# Antibody substitutions against an Agrobacterium DUF3768 protein

The target is the DUF3768 domain-containing protein from the Agrobacterium tumefaciens complex.

Target sequence: MGCAFKQNISGNAAGRAAAIREKNDAFRKSLSSGRVVLTPGVTNLNADHQRAVISGMKDFDDFSTDNDPYGEHDFGAVTVEDAVFFWKIDYYDLDLQFGSSDPADDDVTCRVLTIMRADEY

Starting antibody Fv, numbered sequentially along each chain: VH: EVQLVQSGAEVKKPGESLRISCKGSGYSFAFHHIEWVRQMPGKGLEWMGDIDPFFSVKNYSPSFQGHVTISADKSISTAYLQWSSLKASDTAMYYCARDGLIRGRIKGYWGQGTLVTVSS VL: DIVMTQTPLSLPVTPGEPASISCKSSQSLHDDDNDINFVTWYLQKPGQSPQLLIYWASRRASGVPDRFSGSGSGTDFTLKISRVEAEDVGVYYCQNGYEYPPTFGQGTKLEIK

Computed backbone of the complex, before any changes:
């Protein structure tokens, strides 16, 4: 993942996870405010199956301490027809050279959503 | 099974260039970060940086930014660490490691290490 | 950068006795929202690559024996071995798992005495 840890951002950190979470939720549900990557485990599915995976991801709300330790809603897993799929959001700079300097700021952040089949992991 | 296999030991002189490699197998290489860790002789571990092989997006430790280059070629499932001009202080063991699924929870997939010796 | 300070740096132990290693961070590694402390512990056995022992301060990685336990909060963390075995020899590292860069402690060399 491009930003495996929090960026070291000075200033008031209160509410930063909530701001990131709101942007992640909006992107996950709209798919319009960032870049979406489907791995071969997803692209090899028929169209109905792909739609079911994406719909399951959009409806996902089972965040817990174990799967969402930073509280940013940047990862989840869905089961469709007995297969498990993971989705994750990464925060990169606009030029895709480095991790974002501030994931709460769309002016410096390119969000990338990746959907993969669990056995690709 | 997940495996990370690194290139062999190197003996170099100061000023020479070097690229060492880390080849991943048993998983979808392009979609998982590879990180590099240095261990100088008799010293502790130092995190150098990581890379997303799919987009080639990198994070460097401030101590290593500008001193090494991290790269990847996802078509052959390989990450690289390279120096344009080695120094004697670059003598160390270098490990690659693969990140885990969930942020902040690092899995224990490590390469075997590559010993780099730089001496005049 | 967050500084991780380990004590002691050298720890001779008689087999069968407990061992305790301290790790202190220069900043809190505690996430208030999820009540997680982002500290990772590794063991590097002689001649081997590091191996994961503990993540999130207290969670044992798969295959790690019950005699290893982690605890602590905020800036103060501890790794304990309830009864040291010969196979536990090596250097133990804590690591900041909270923010970039994920810095390591200096290491604690555990030896059988």
């Amino acid at each position: 993942m491009g930003c495996a840890f929090k960026q070291n951002i000075s200033g008031n950190a209160a509410g930063r996870a909530a701001a990131i979470r709101e942007k992640n939720d909006a992107f996950r549900k709209s798919l319009s405010s960032g870049r979406v990557v489907l791995t071969p485990g997803v692209t090899n599915l028929n169209a109905d199956h792909q739609r079911a995976v994406i719909s399951g991801m959009k409806d996902f709300d089972d965040f817990s301490t174990d799967n969402d330790p930073y509280g940013e809603h940047d990862f989840g897993a869905v089961t469709v027809e007995d297969a498990v799929f993971f989705w994750k959001i990464d925060y990169y700079d606009l030029d895709l050279q480095f991790g974002s300097s501030d994931p709460a700021d769309d002016d410096v952040t390119c969000r990338v959503l990746t959907i993969m089949r669990a056995d690709e992991y | 099974e997940v495996q990370l296999v690194q290139s062999g030991a190197e003996v170099k002189k100061p000023g020479e260039s070097l690229r060492i490699s880390c080849k991943g197998s048993g998983y979808s290489f392009a979609f998982h970060h590879i990180e590099w860790v240095r261990q100088m002789p008799g010293k502790g571990l130092e995190w150098m940086g990581d890379i997303d092989p799919f987009f080639s997006v990198k994070n460097y430790s401030p101590s290593f930014q500008g001193h090494v280059t991290i790269s990847a070629d996802k078509s052959i499932s390989t990450a690289y660490l390279q120096w344009s001009s080695l120094k004697a202080s670059d003598t160390a063991m270098y490990y690659c490691a693969r990140d885990g699924l969930i942020r902040g929870r690092i899995k224990g997939y490590w390469g075997q290490g590559t010993l780099v010796t730089v001496s005049s | 950068d967050i500084v991780m300070t380990q004590t002691p740096l050298s720890l001779p132990v008689t087999p069968g006795e407990p061992a305790s290693i301290s790790c202190k961070s220069s900043q809190s590694l505690h996430d208030d929202d999820n009540d997680i402390n982002f500290v990772t512990w590794y063991l590097q056995k002689p001649g081997q690559s590091p191996q994961l022992l503990i993540y999130w301060a207290s969670r044992r990685a798969s295959g790690v024996p019950d005699r290893f336990s982690g605890s602590g909060s905020g800036t103060d963390f501890t790794l304990k071995i309830s009864r040291v075995e010969a196979e536990d020899v090596g250097v133990y590292y804590c690591q900041n798992g909270y923010e970039y860069p994920p810095t390591f402690g200096q290491g604690t060399k555990l030896e059988i005495k």

All structures and changes in binding here are computed predictions, not measurements.

## 1. Heavy-chain H33R + N59L + light-chain F38Y

Problem: What effect do these substitutions have on binding?

Solution: Predicted binding suffers badly. In the parent sequence, heavy-chain His33 hydrogen-bonds to the backbone of target Gly2, heavy-chain Asn59 only grazes the target, and light-chain Phe38 rests on target Pro69 and Tyr70. The variant cannot be placed reliably, so the cause is unresolved.

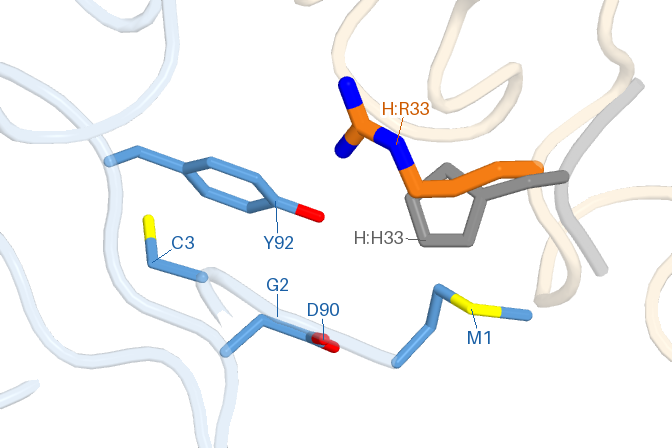
Heavy-chain H33R near target Met1, Gly2 and Tyr92, with the old side chain gray, the new one orange and target residues blue. These views use one predicted model apiece and draw its polar contacts as dashes; the description keeps to bonds found in a majority of the models.

## 2. Heavy-chain L101N + light-chain F38I + P102G

Problem: Does this combination affect binding?

Solution: It seems to: modelled binding weakens sharply, and the binding geometry becomes uncertain. Heavy-chain Leu101 normally meets target Phe75, Phe86 and Tyr121, while light-chain Phe38 and Pro102 meet target Tyr70 and Phe5, respectively. Smaller or more polar replacements plausibly cover these aromatic rings less well.

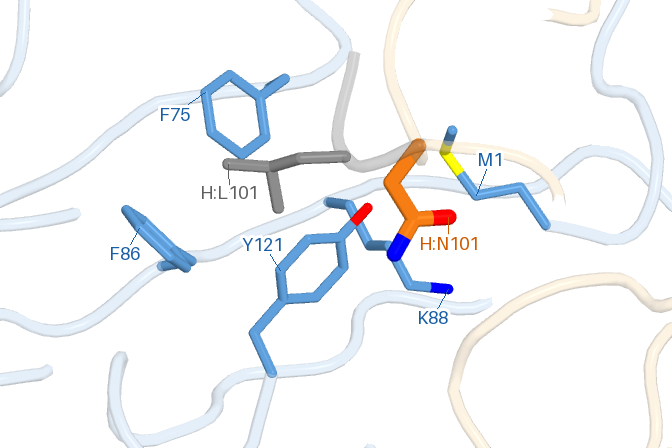
Heavy-chain L101N, overlaid on the parent's pose, near target Phe75, Phe86 and Tyr121.

## 3. Heavy-chain F55L + D99T + light-chain I36M

Problem: Where does this variant land relative to the parent sequence?

Solution: About on par in predicted binding, and it is not kept. Heavy-chain Leu55 retains target Tyr92 and Val112 but gives up Val37 and Leu96. Light-chain Met36 covers target Thr65 and Pro69 as isoleucine does, and heavy-chain Asp99 has little contact to lose.

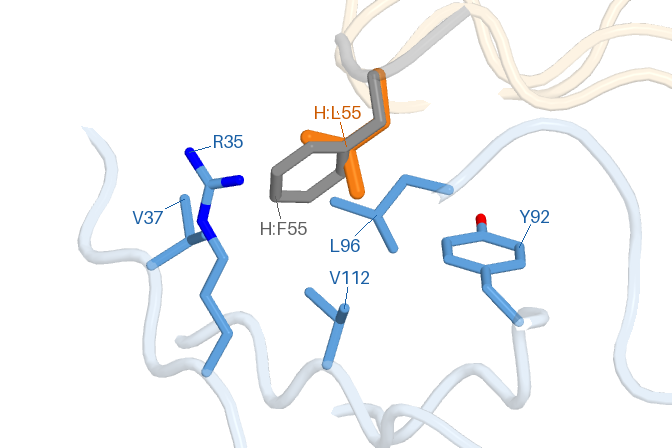
Heavy-chain F55L near target Val37, Tyr92, Leu96 and Val112.

## 4. Heavy-chain S28N + light-chain N34S + P102F

Problem: How does binding respond to these substitutions?

Solution: It is predicted to suffer greatly. In the parent, heavy-chain Ser28 hydrogen-bonds to the target backbone at Glu120, and light-chain Asn34 does so at Asp68 and Pro69. Phenylalanine may crowd the spot where light-chain Pro102 touches target Phe5, but no dependable structure confirms this.

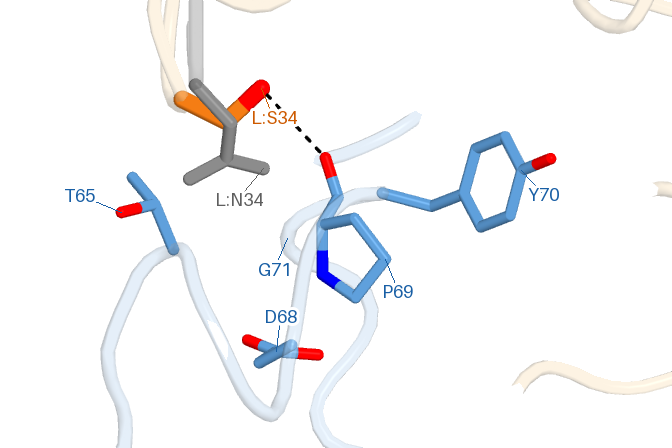
Light-chain N34S near target Thr65, Asp68 and Pro69.

## 5. Heavy-chain D52I + V57W + R103N

Problem: Do these substitutions alter binding?

Solution: Apparently so: computed binding is far weaker, with no trustworthy placement. The variant removes heavy-chain Asp52's hydrogen bond to target Tyr92 and heavy-chain Arg103's salt bridges to target Glu72 and Asp74. It also adds bulk where heavy-chain Val57 fits against target Leu96 and Phe98. Any of these could contribute.

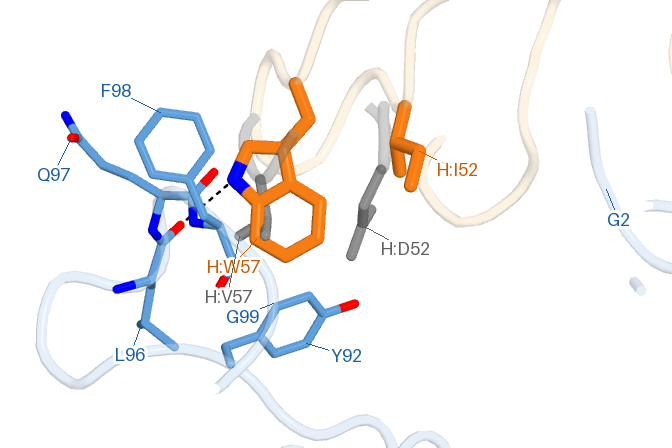
Heavy-chain D52I + V57W near target Tyr92, Leu96, Gln97 and Phe98.

## 6. Light-chain D33Y

Problem: How does D33Y rank against the parent sequence?

Solution: Above it in predicted binding, so it becomes the parent. Light-chain Asp33 only brushes target Ala17, whereas tyrosine lies against target Arg21 and Gly71. The broad ring probably supplies packing that a short carboxylate cannot. Neighbouring light-chain Asn34 also gains a hydrogen bond to target Thr65.

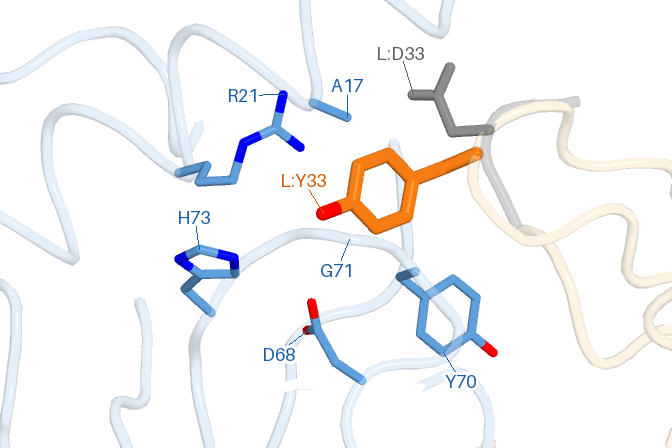
Light-chain D33Y near target Ala17, Arg21 and Gly71.

## 7. Heavy-chain F54Y + I106G + light-chain N34T

Problem: What does this combination do to binding?

Solution: Predicted binding improves, and all three substitutions carry forward. Light-chain Thr34 keeps the hydrogen bond to target Pro69's backbone, drops those to Thr65 and Asp68, and adds packing against Tyr70. Heavy-chain position 54 still touches target Val37, while heavy-chain position 106 has no stable contact before or after. No single substitution can be credited.

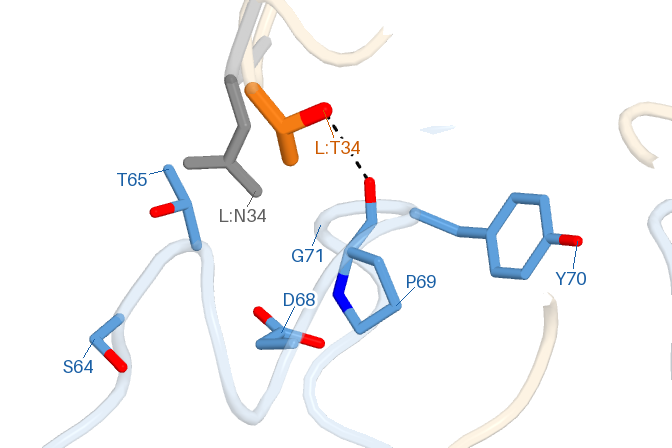
Light-chain N34T near target Thr65, Asp68, Pro69 and Tyr70.

## 8. Light-chain Y33L + G97R + Y98I

Problem: Is binding sensitive to these substitutions?

Solution: It appears so: modelled binding falls steeply, leaving no reliable complex. The variant removes the rings of light-chain Tyr33, against target Arg21, and light-chain Tyr98, against target Lys6 and Tyr70. Arginine may also fit poorly where the light-chain Gly97 backbone hydrogen-bonds to target Tyr70.

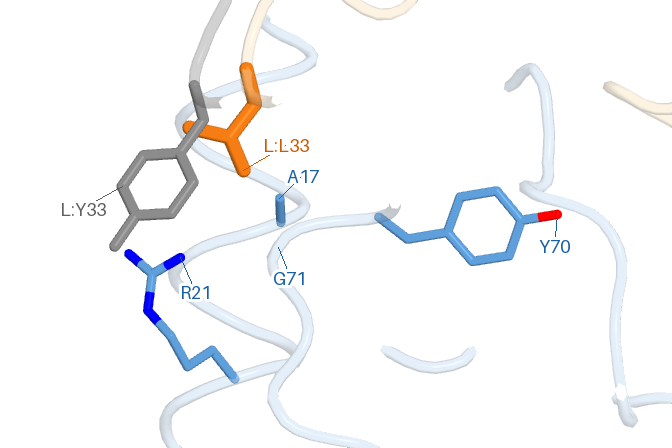
Light-chain Y33L near target Arg21 and Gly71.

## 9. Light-chain F38W

Problem: Where does F38W stand against the parent sequence?

Solution: Below it in predicted binding. Tryptophan still covers target Pro69 and Tyr70, but light-chain Tyr33 shifts from target Arg21 to Ala14 and Ala17, and heavy-chain Lys58 and Arg103 lose hydrogen bonds to the target backbone. The larger ring may nudge the partners out of alignment.

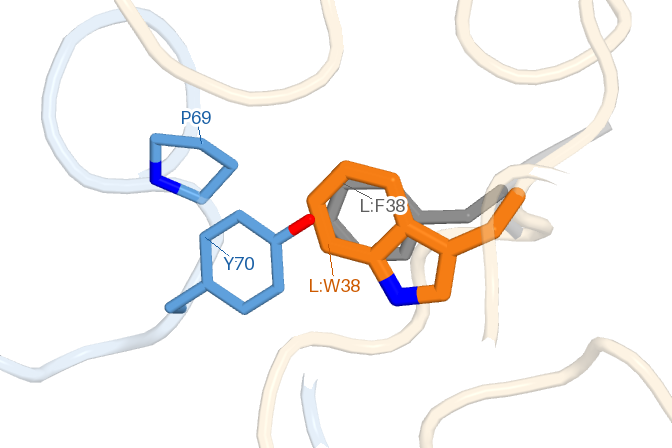
Light-chain F38W beside target Pro69 and Tyr70.

## 10. Heavy-chain D50E + light-chain Y100L

Problem: What is this pair's effect on binding?

Solution: Computed binding is essentially unaltered, and the parent stays. Heavy-chain position 50 remains marginal to the interface. Light-chain Leu100 lacks the parent's hydrogen bonds to target Ala4 and Lys6, but touches Phe5 and now Cys3, so nonpolar packing may compensate.

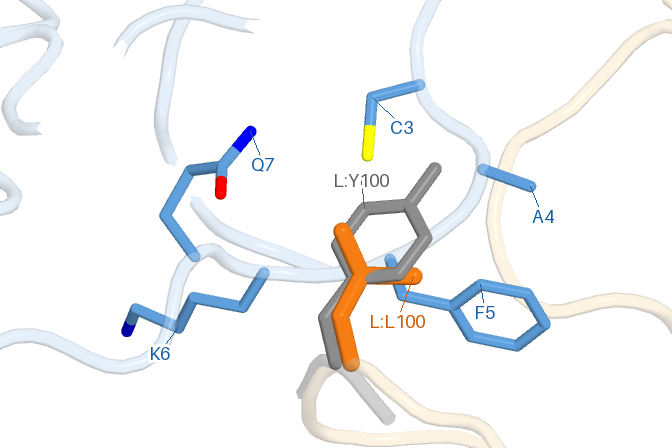
Light-chain Y100L near target Cys3, Ala4, Phe5 and Lys6.

## 11. Light-chain T34V

Problem: Does T34V make a difference to binding?

Solution: It seems to: predicted binding weakens. Valine resembles threonine in shape and still meets target Pro69 and Tyr70, but has no hydroxyl to hydrogen-bond with the Pro69 backbone. That is the likely cost, although heavy-chain Arg103 also loses its bond to target Cys3.

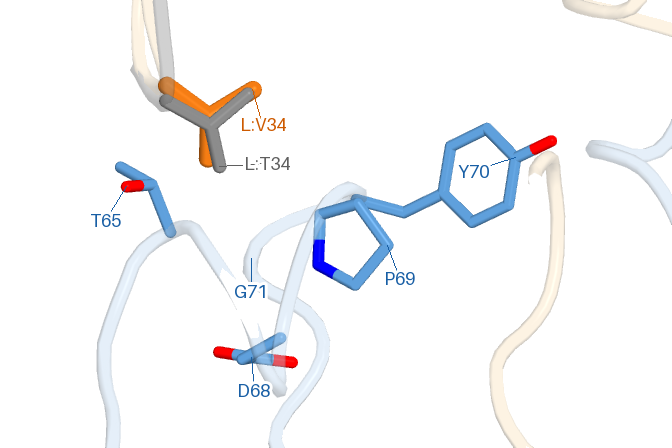
Light-chain T34V near target Pro69 and Tyr70.

## 12. Heavy-chain N59F + I102R + R103T

Problem: How does this variant compare with the parent sequence?

Solution: Roughly level in modelled binding, so it is set aside. Heavy-chain position 103 loses its salt bridges to target Glu72 and Asp74, while heavy-chain Arg102 forms others with target Asp74 and Asp90, despite lying near the target's positive Lys88. Relocating the charge may offset the loss. Heavy-chain Phe59 adds contact with target Gly99.

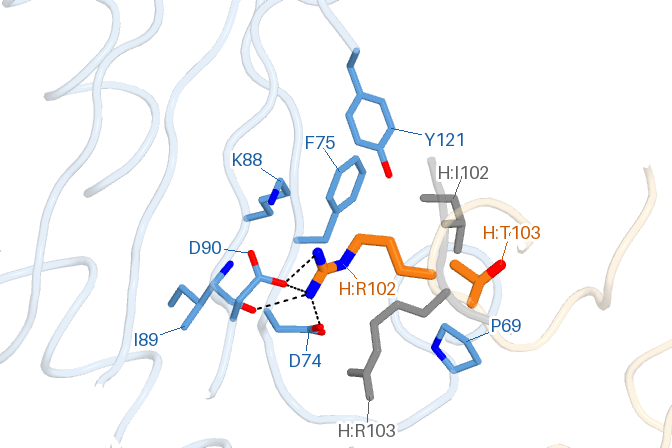
Heavy-chain I102R + R103T near target Asp74, Lys88 and Asp90.

## 13. Heavy-chain G100P + K107I

Problem: How does binding fare with this pair?

Solution: Predicted binding improves greatly, making this the parent sequence. Heavy-chain Gly100 scarcely reaches the target, whereas Pro100 sits against target Ala4. Heavy-chain position 107 goes from glancing contact to none that persists. Heavy-chain Tyr27, Phe31 and His32 gain packing with target Tyr121, Val37 and Met116, respectively. Proline may stiffen the loop in a useful shape, but neither substitution is tested alone.

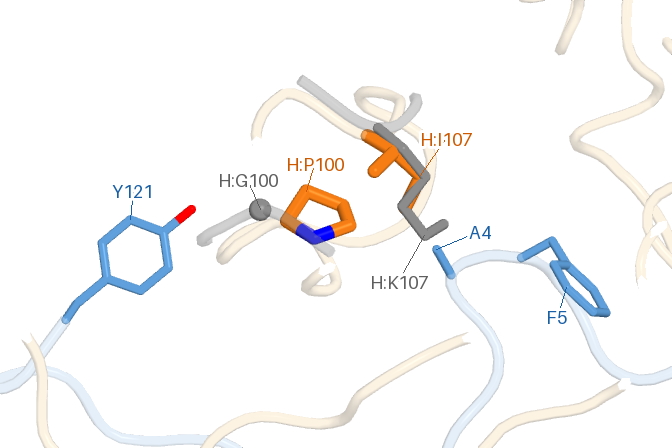
Heavy-chain G100P + K107I near target Ala4, Phe5 and Tyr121.

## 14. Heavy-chain H32P + light-chain T34S + I36R

Problem: Does this set change binding?

Solution: It does not appear to in the prediction, and the parent stays. Light-chain Ser34 preserves the hydrogen bond to target Pro69, and light-chain Arg36 adds a salt bridge to target Asp66. Heavy-chain Pro32 keeps target Tyr121 but loses Met116 and Glu120. Gains and losses may cancel.

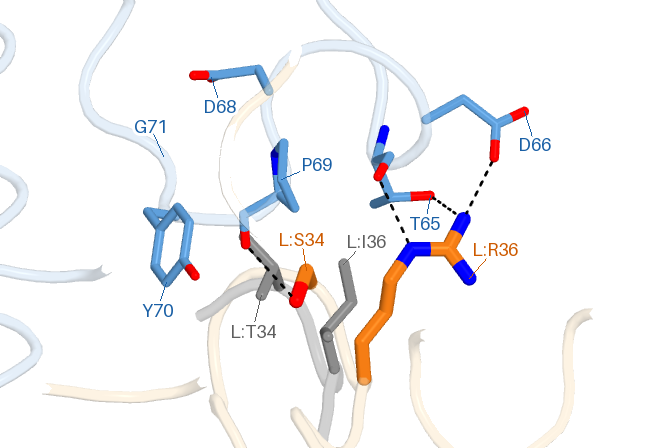
Light-chain T34S + I36R near target Thr65, Asp66 and Pro69.

## 15. Heavy-chain P100I + G104V

Problem: Where does this pair land relative to the parent sequence?

Solution: Far below it in predicted binding. Both heavy-chain positions let go of target Ala4: Pro100's packing and Gly104's backbone hydrogen bond disappear. Proline restricts the backbone and glycine permits unusual turns, so branched replacements may distort the loop.

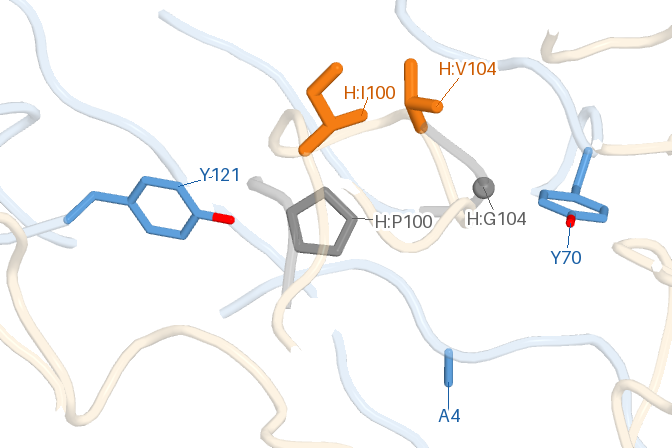
Heavy-chain P100I + G104V near target Ala4, Tyr70 and Tyr121.

## 16. Heavy-chain Y54F + F55V

Problem: What happens to binding with these substitutions?

Solution: It is expected to suffer severely. Heavy-chain Phe54 still touches target Val37, but heavy-chain Val55 trades target Val37, Leu96 and Val112 for Tyr92. Given that leucine is tolerated in variant 3, valine may be too short, though the hydroxyl lost at position 54 could also matter.

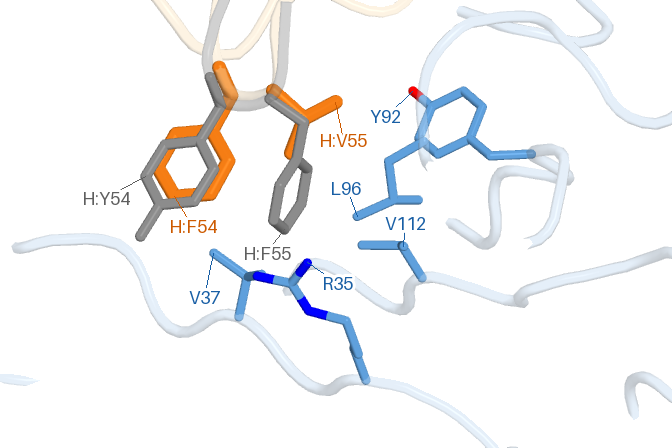
Heavy-chain Y54F + F55V near target Val37, Tyr92, Leu96 and Val112.

## What the target wants from a binder

The best design is variant 13, with far better predicted binding than the start and a confidently modelled interface. It carries heavy-chain F54Y + G100P + I106G + K107I and light-chain D33Y + N34T.

Final sequence: VH: EVQLVQSGAEVKKPGESLRISCKGSGYSFAFHHIEWVRQMPGKGLEWMGDIDPYFSVKNYSPSFQGHVTISADKSISTAYLQWSSLKASDTAMYYCARDPLIRGRGIGYWGQGTLVTVSS VL: DIVMTQTPLSLPVTPGEPASISCKSSQSLHDDYTDINFVTWYLQKPGQSPQLLIYWASRRASGVPDRFSGSGSGTDFTLKISRVEAEDVGVYYCQNGYEYPPTFGQGTKLEIK

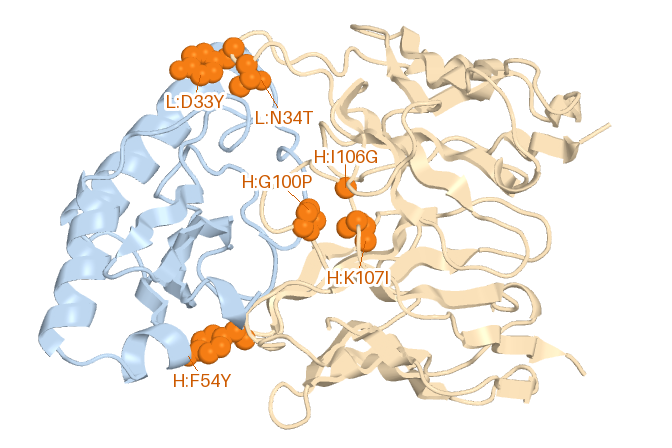
The final complex, with the target pale blue, the binder pale orange and side chains that differ from the start as orange spheres.

Single substitutions give the clearest guidance. The predictions favor light-chain tyrosine at 33 against target Arg21, a small hydrogen-bond donor such as threonine at 34 for the target Pro69 backbone, and phenylalanine at 38 against target Pro69 and Tyr70.

Heavy-chain preferences rest on combined substitutions and are less certain. The predictions favor Pro100 and Gly104 beside target Ala4, a hydrophobic residue at 101 against target Phe75, Phe86 and Tyr121, an arginine at 103 or 102 within reach of target Asp74, and a sizeable nonpolar side chain at 55.

They disfavor valine at light-chain 34 and tryptophan at light-chain 38 and, more tentatively, branched replacements at heavy-chain 100 and 104, valine at heavy-chain 55, and stripping several aromatic contacts at once.